# Mutating an antibody Fv against a putative cyanobacterial transcriptional regulator

The target is a putative transcriptional regulator from Cyanobacteriota: METKRDQPLTLAQLRERANFTQAQLAVTMGVSVSTVSDWENGKKEPRLKHFRLLMEFLGCTFEELCEAFDQVKRR

The starting Fv, with its heavy chain (HC) and light chain (LC) each numbered sequentially: VH: QVQLVQSGAEVKKPGASVKVSCKASGYNVDDKSTQWVRQAPGQGLEWMGEILPGDLLREYTENFKDRVTMTRDTSTSTVYMELSSLRSEDTAVYYCARISPVRGGGRESDVWGQGTLVTVSS VL: DIQMTQSPSSLSASVGDRVTITCGASENINKHLNWYQQKPGKAPKLLIYGADNLADGVPSRFSGSGSGTDFTLTISSLQPEDFATYYCQNGLVPPLTFGQGTKVEIK

This is the structural model for those sequences.
């Protein structure tokens, strides 16, 4: 399934770009690995405080995060 | 244009407290983490803790967690580090440094305050 | 806590020499490793972030490499202004510990 050239990154792709494993990101975020996995798979949504931390650690914008979570919901 | 200016040197007695200020200009102090690092005379850098973006999020090294408090005052663009129950071994230069996220991941301290000498002696 | 161990603790070298400083992490920190330079009486200055990215304004003779637990800072041709102490720092998870430092002296 192909979109326009500027297809937004998934949360997993943002994490991998930032050189984090799920386990490393979980430690940094103060959450479980299953919570990171659930965020990436769309089973859970992070709270506002977690958005701020994800932007800090993943070096991404609020818009990039919103698009990443929206992609999971489209499926 | 981005800079951190720290409060002046302090001389304290054992058992007292010190509160070092770190005034930021050129950026919103609430948008970035600030770390505090100290250096005893002739020694290396020792990480004390950080205050993360937003309200209430702090991480302190175990050695300091019972004696250190880091706060942020966005109205004055200032971060504070308060260390209580001072001992002679707390004599050091105390630095604040901005932690900036890097586009695409990673965090680095590109801007440092000039340091604040705190001397603890009887 | 992640321990950061630098080697050597000090070295002397001549202008023009290739200098290599290593930093070992007690746990896998992927590429979350920063390098700083500190001159006497001055605050530390960022050199390398994310193990191998050169910070703005830092001369290209400085480079970093490594991932996981083993990291290297290299100065390809030592200059007189490179007399300083160098520190690595864990950037992955608090405490964001520093190595003990490597003092570089010019012969």
């Amino acid at each position: 399934m192909e979109t326009k050239r500027d297809q937004p990154l998934t949360l997993a792709q943002l994490r991998e770009r930032a050189n984090f494993t799920q386990a490393q990101l979980a430690v940094t975020m103060g959450v479980s690995v299953s919570t990171v996995s659930d965020w990436e798979n769309g089973k859970k949504e992070p709270r506002l405080k977690h958005f701020r931390l994800l932007m800090e650690f993943l070096g991404c914008t609020f818009e990039e995060l919103c698009e990443a979570f929206d992609q999971v919901k489209r499926r | 244009q981005v800079q951190l200016v720290q409060s002046g040197a302090e001389v304290k007695k054992p058992g007292a407290s010190v509160k070092v200020s770190c005034k930021a200009s050129g950026y919103n102090v609430d948008d970035k983490s600030t770390q505090w690092v100290r250096q005893a005379p002739g020694q290396g850098l020792e990480w004390m803790g950080e205050i993360l973006p937003g309200d209430l999020l702090r991480e302190y090294t175990e050695n300091f967690k019972d004696r250190v408090t880091m706060t942020r005052d966005t109205s004055t663009s200032t971060v504070y580090m308060e260390l209580s129950s001072l001992r002679s071994e707390d004599t050091a230069v105390y630095y604040c440094a901005r932690i900036s996220p890097v586009r695409g991941g990673g965090r680095e301290s590109d801007v440092w305050g000039q340091g604040t000498l705190v001397t603890v002696s009887s | 806590d992640i321990q950061m161990t630098q080697s050597p603790s000090s070295l002397s070298a001549s202008v023009g020499d290739r200098v290599t400083i290593t930093c070992g992490a007690s746990e896998n920190i992927n590429k979350h490793l920063n390098w700083y330079q500190q001159k006497p009486g001055k605050a530390p200055k960022l050199l390398i972030y994310g193990a191998d990215n050169l910070a703005d304004g830092v001369p290209s003779r400085f480079s970093g490499s490594g991932s996981g637990t083993d990291f290297t800072l290299t100065i390809s041709s030592l200059q007189p202004e490179d007399f300083a102490t160098y520190y690595c720092q864990n950037g992955l998870v608090p405490p964001l510990t520093f190595g003990q430092g490597t003092k570089v002296e010019i012969k």

All structures and binding effects described here are predicted by computation, not measured in the lab.

1. LC Val93Gln is predicted to impair binding relative to the starting design, which stays the running best. In CDR-L3, valine rests against target Val27, whereas glutamine only grazes target Gln24, Val27 and Thr28. Packing also disappears between HC Arg107 and target Glu56, and between LC Lys31 and target Asn19. A compact hydrophobic side chain probably suits this spot better than a longer polar one.

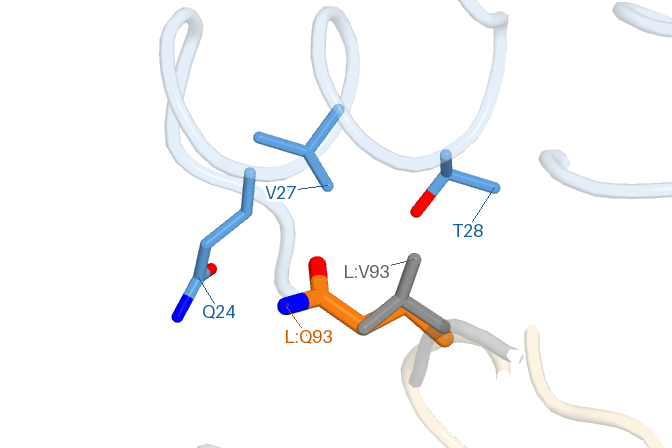
LC Val93Gln, with the old side chain in gray, the new one in orange, and target Gln24, Val27 and Thr28 in blue. Throughout, dashed lines are the polar contacts of just the one model drawn; a bond that most other predictions lack is treated as absent in the text.

2. HC Gly105Tyr gives a large predicted loss. This CDR-H3 glycine hydrogen bonds to target Leu58, backbone to backbone, while tyrosine merely brushes target Asn19. HC Gly104 loses its bond to target Gly59, and HC Arg107 its salt bridge and packing with target Glu56. New contacts, including an HC Asp30 salt bridge to target Arg52, do not compensate. The ring likely prevents the loop from lying close.

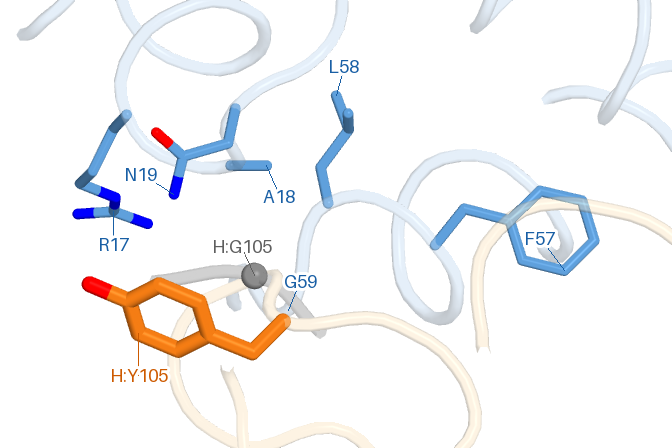
HC Gly105Tyr, with target residues including Asn19, Leu58 and Gly59.

3. HC Arg107Met is predicted to be strongly deleterious. The CDR-H3 arginine lies against target Glu56 and Phe57 and forms a salt bridge with the glutamate. With methionine, the Fv cannot be placed reliably. Methionine is long but uncharged, which suggests that the charge pairing matters.

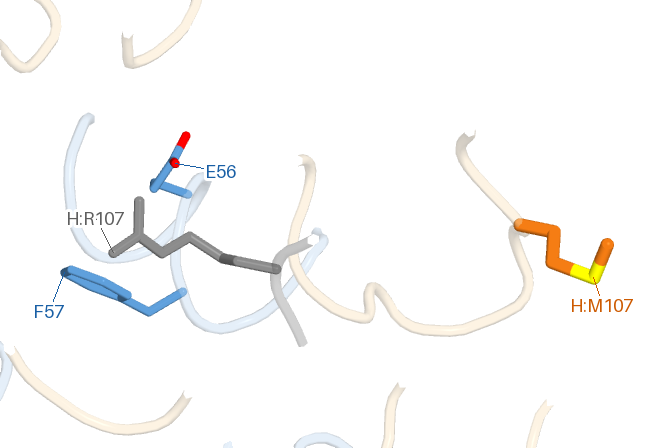
HC Arg107Met overlaid on the earlier pose, beside target Glu56 and Phe57.

4. For HC Gly104Trp, the result is a predicted loss. The main-chain hydrogen bond to target Gly59 gives way to glancing contact with target Arg17, Ala18 and Asn19. HC Gly105 also loses its bond, and HC Pro101 and Arg107 stop packing against target Glu56, although HC Leu52 now meets target Leu53. Bulk again appears to unseat CDR-H3.

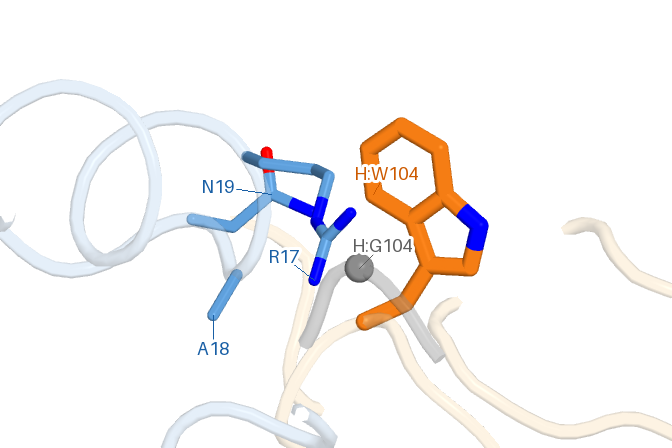
HC Gly104Trp near target Arg17, Ala18 and Asn19, with the old binder overlaid on the new pose.

5. HC Val102Ile + HC Gly104Arg + HC Gly105Asp is predicted to impair binding severely. Beforehand, the valine only skims target Gly59, while the glycines bond to the backbone of target Gly59 and Leu58. Afterwards, no dependable binding mode emerges. Replacing the glycines is a plausible cause, but the three effects cannot be separated.

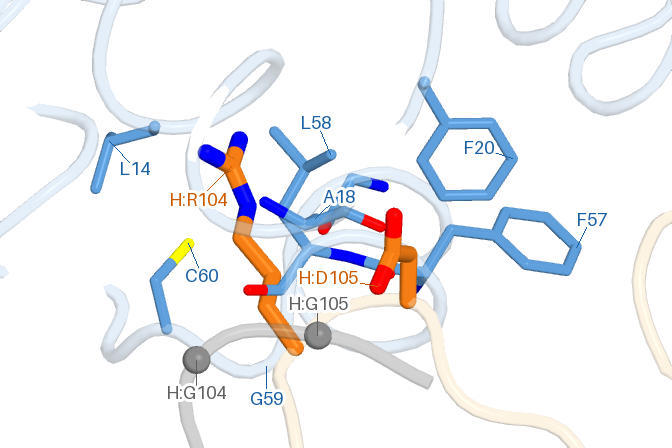
HC Gly104Arg + HC Gly105Asp overlaid on the earlier pose, with target residues including Phe57, Leu58 and Gly59.

6. HC Arg103Leu + LC Leu92Ala produces a large predicted loss. In the running best, the CDR-H3 arginine pairs with target Glu64, despite sitting near the like-charged target Arg17. The CDR-L3 leucine nestles against target Phe20 and Gln24 and makes a backbone hydrogen bond to target Thr28. The variant's placement is uncertain, and lost charge, lost packing or both could be responsible.

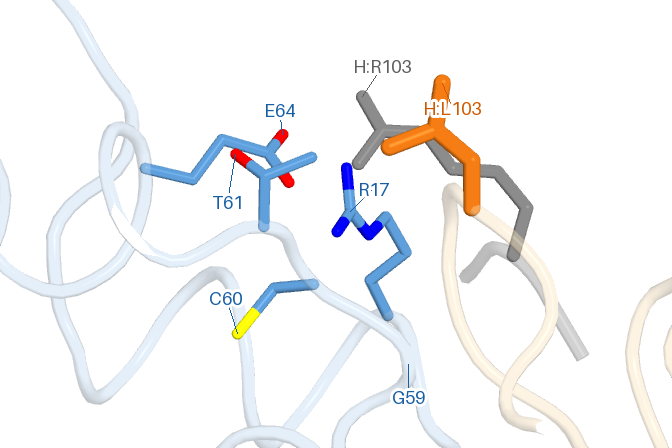
HC Arg103Leu, with target residues including Arg17, Thr61 and Glu64.

7. HC Gly104Ser + LC Leu92Val is predicted to be highly deleterious. Valine preserves the leucine's contacts, but serine loses the backbone bond to target Gly59. The HC Gly105 bond goes too, along with some packing by HC Arg107 and LC Lys31, and gains at HC Asp30, Ser33 and Leu52 fail to offset this. Even a small side chain may disturb HC 104, though serine is not tested alone.

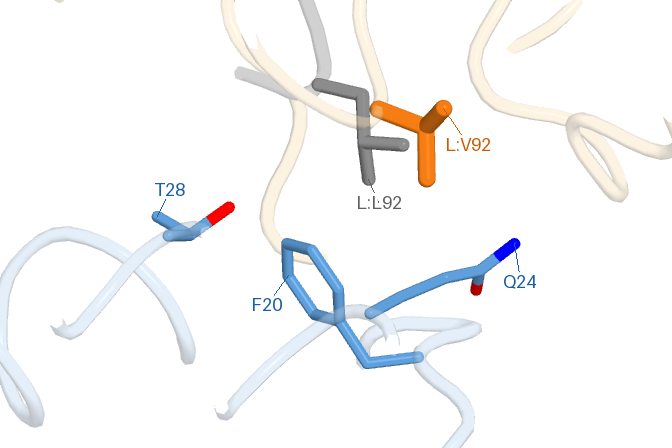
LC Leu92Val beside target Phe20, Gln24 and Thr28.

8. HC Pro101Ala + HC Glu108Val, both in CDR-H3, is predicted to impair binding. Alanine leans on target Glu56 as proline does, and HC 108 has no lasting target contact in either form. The contacts do not explain the loss.

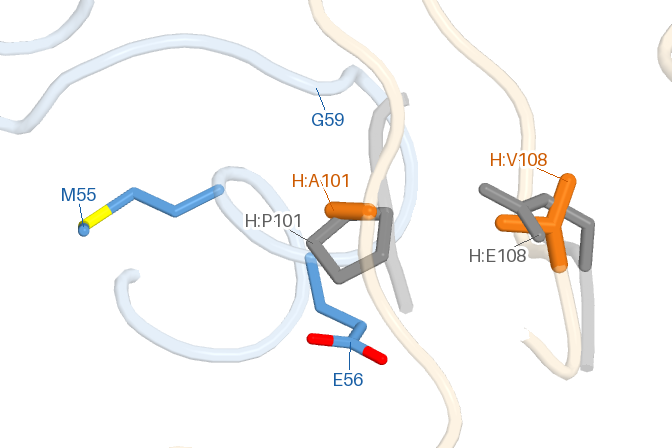
HC Pro101Ala + HC Glu108Val, with target Met55, Glu56 and Gly59.

9. With HC Ser33Asn comes a large predicted loss. The CDR-H1 serine hydrogen bonds to target Glu56, while the asparagine variant has no well-defined position on the target. Since HC Pro53, Pro101 and Arg107 also surround that glutamate, there may be little room for a larger group.

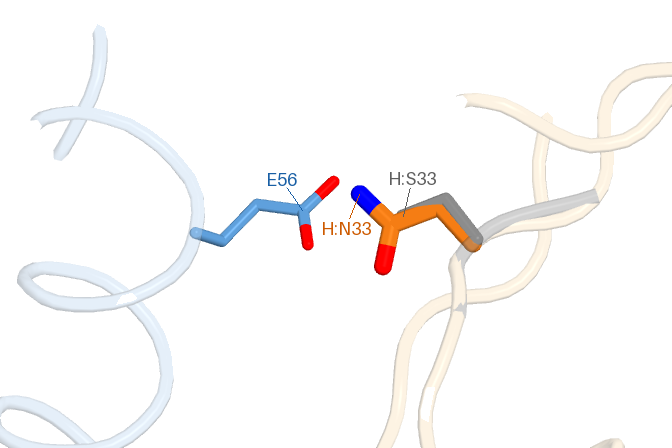
HC Ser33Asn overlaid on the earlier pose, next to target Glu56.

10. HC Arg103Asn is predicted to be deleterious. It removes the positive charge near target Arg17, but also the salt bridge to target Glu64, leaving only marginal contact with Arg17. HC Gly104 loses its backbone bond, and HC Arg107 its packing on target Glu56. Relieving repulsion is apparently not enough when nothing replaces the attraction.

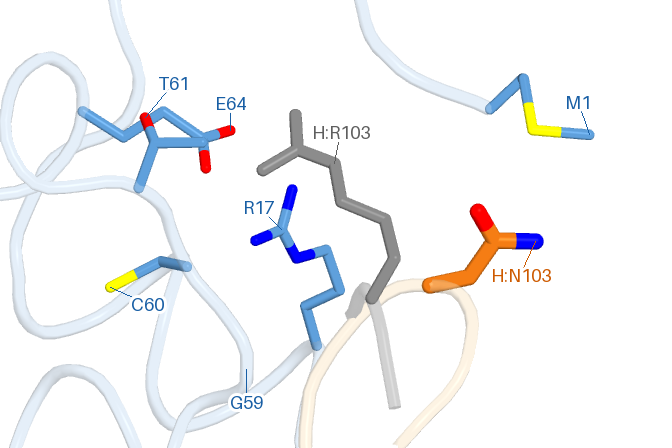
HC Arg103Asn, with target residues including Arg17, Gly59 and Glu64.

11. HC Arg58Lys is predicted to improve binding and replaces the starting design as the running best. Neither residue at this CDR-H2 position steadily touches the target. Elsewhere, HC Asp30 gains a backbone hydrogen bond to target Arg52, HC Leu52 settles against target Phe57, and HC Leu56 against target Leu53. The benefit looks indirect, perhaps through a shift in how the loop sits.

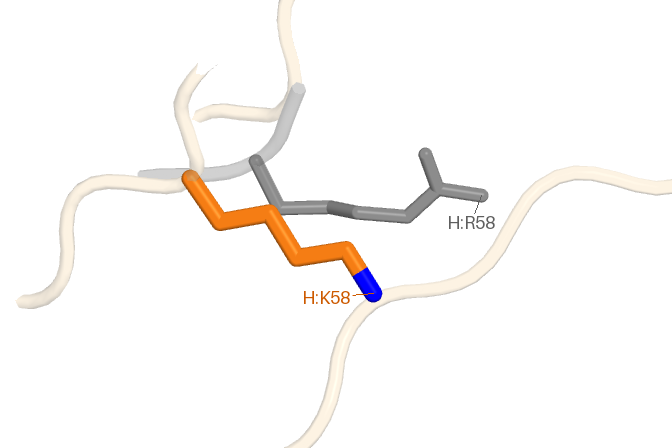
HC Arg58Lys, with no target residue near enough to draw.

12. HC Gly54Leu + HC Glu108Lys + LC Leu96Lys yields a predicted gain, and all three mutations are carried forward. In CDR-H2, leucine packs against target Arg52, which glycine hardly reaches. The other two positions make no persistent target contact before or after. Hydrogen bonds from HC Asp30 to target Arg52 and from LC Asn30 to target Gln24 drop out. Leucine may help by covering the arginine's aliphatic stem, but its contribution is not isolated.

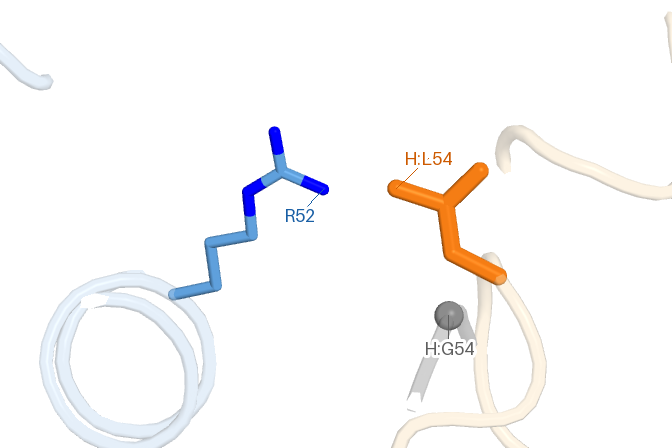
HC Gly54Leu beside target Arg52.

13. HC Arg107Pro is predicted to impair binding sharply, so the running best is unchanged. Proline keeps neither the salt bridge to target Glu56 nor the packing on target Phe57. HC Leu56 also leaves target Leu53, although LC Asn30 regains its bond to target Gln24. As with methionine, the missing charge is a likely factor, and proline may additionally distort the loop.

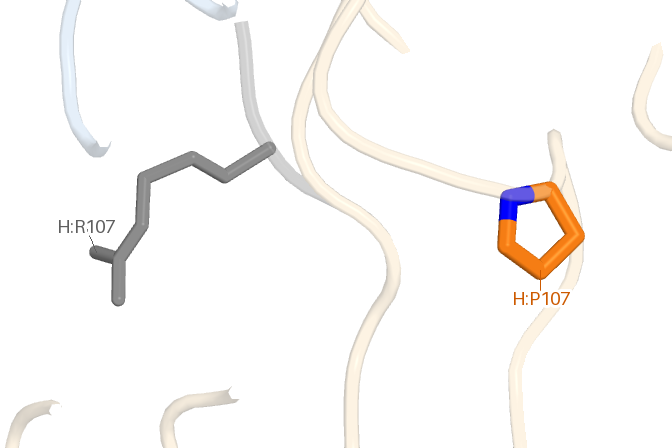
HC Arg107Pro, with the old binder overlaid on the new pose and no target residue near enough to draw.

14. HC Leu56Ser + HC Arg107Glu is a large predicted loss and is not kept. The CDR-H2 leucine lies across target Lys49, Arg52 and Leu53, and the arginine engages target Glu56 and Phe57. The variant gives no trustworthy bound arrangement. Serine offers less hydrophobic surface and glutamate would be expected to repel Glu56, so either could contribute.

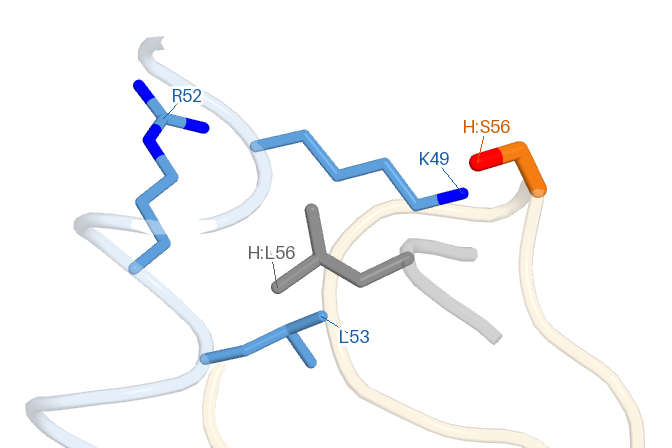
HC Leu56Ser overlaid on the earlier pose, with target Lys49, Arg52 and Leu53.

15. HC Arg103Tyr + LC Asn28Asp is predicted to be beneficial and becomes the running best. Tyrosine gives up the salt bridge but hydrogen bonds to target Arg17 and Glu64, and rests against target Thr61 and Glu64. In CDR-L1, aspartate retains the backbone bond to target Gln24, and LC Asn30 bonds to that glutamine again. A neutral ring whose hydroxyl can donate and accept plausibly suits these opposite charges, with reach that asparagine lacks and polarity that leucine lacks. Still, neither mutation is tested alone.

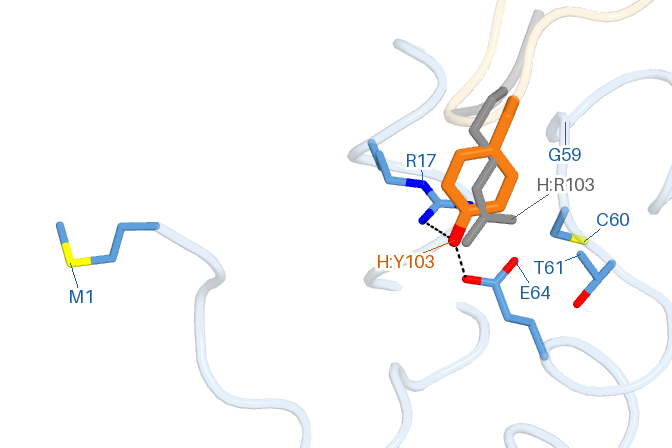
HC Arg103Tyr, with target residues including Arg17, Thr61 and Glu64.

The overall best is variant 15, a large predicted gain over the start. It carries HC Gly54Leu + HC Arg58Lys + HC Arg103Tyr + HC Glu108Lys + LC Asn28Asp + LC Leu96Lys, and its interface is modelled with confidence.

Its sequence is: VH: QVQLVQSGAEVKKPGASVKVSCKASGYNVDDKSTQWVRQAPGQGLEWMGEILPLDLLKEYTENFKDRVTMTRDTSTSTVYMELSSLRSEDTAVYYCARISPVYGGGRKSDVWGQGTLVTVSS VL: DIQMTQSPSSLSASVGDRVTITCGASEDINKHLNWYQQKPGKAPKLLIYGADNLADGVPSRFSGSGSGTDFTLTISSLQPEDFATYYCQNGLVPPKTFGQGTKVEIK

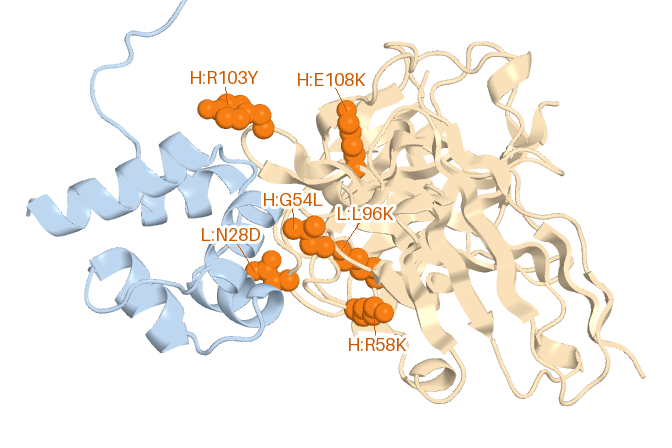
The whole final complex, with the target in pale blue, the binder in pale orange and side chains that differ from the start as orange spheres.

Against this target, the predictions favor a CDR-H3 that lies close to the surface. That means glycines at HC 104 and 105 for backbone bonds to target Gly59 and Leu58, and arginine at HC 107 for target Glu56 and Phe57. At HC 103, a long, neutral, hydrogen-bonding side chain such as tyrosine appears to suit target Arg17 and Glu64.

Around this core, the favored design uses hydrophobic packing. Leucines at HC 52, 54, 56 and 57 cover target Lys49, Arg52, Leu53 and Phe57, with lysine at HC 58 seemingly helping indirectly, and prolines at HC 53 and 101 meet target Glu56. LC Leu92 and Val93 cover target Phe20, Gln24 and Val27, while the polar LC Asp28, Asn30 and His32 supply hydrogen bonds around target Ala18, Asn19 and Gln24.

The predictions argue against adding side chains at HC 104 or 105, replacing HC Arg107, or putting asparagine at HC 33 or 103 or glutamine at LC 93. Shrinking HC Leu56 or LC Leu92, or replacing HC Pro101, also looks risky, though that evidence comes only from combined mutations.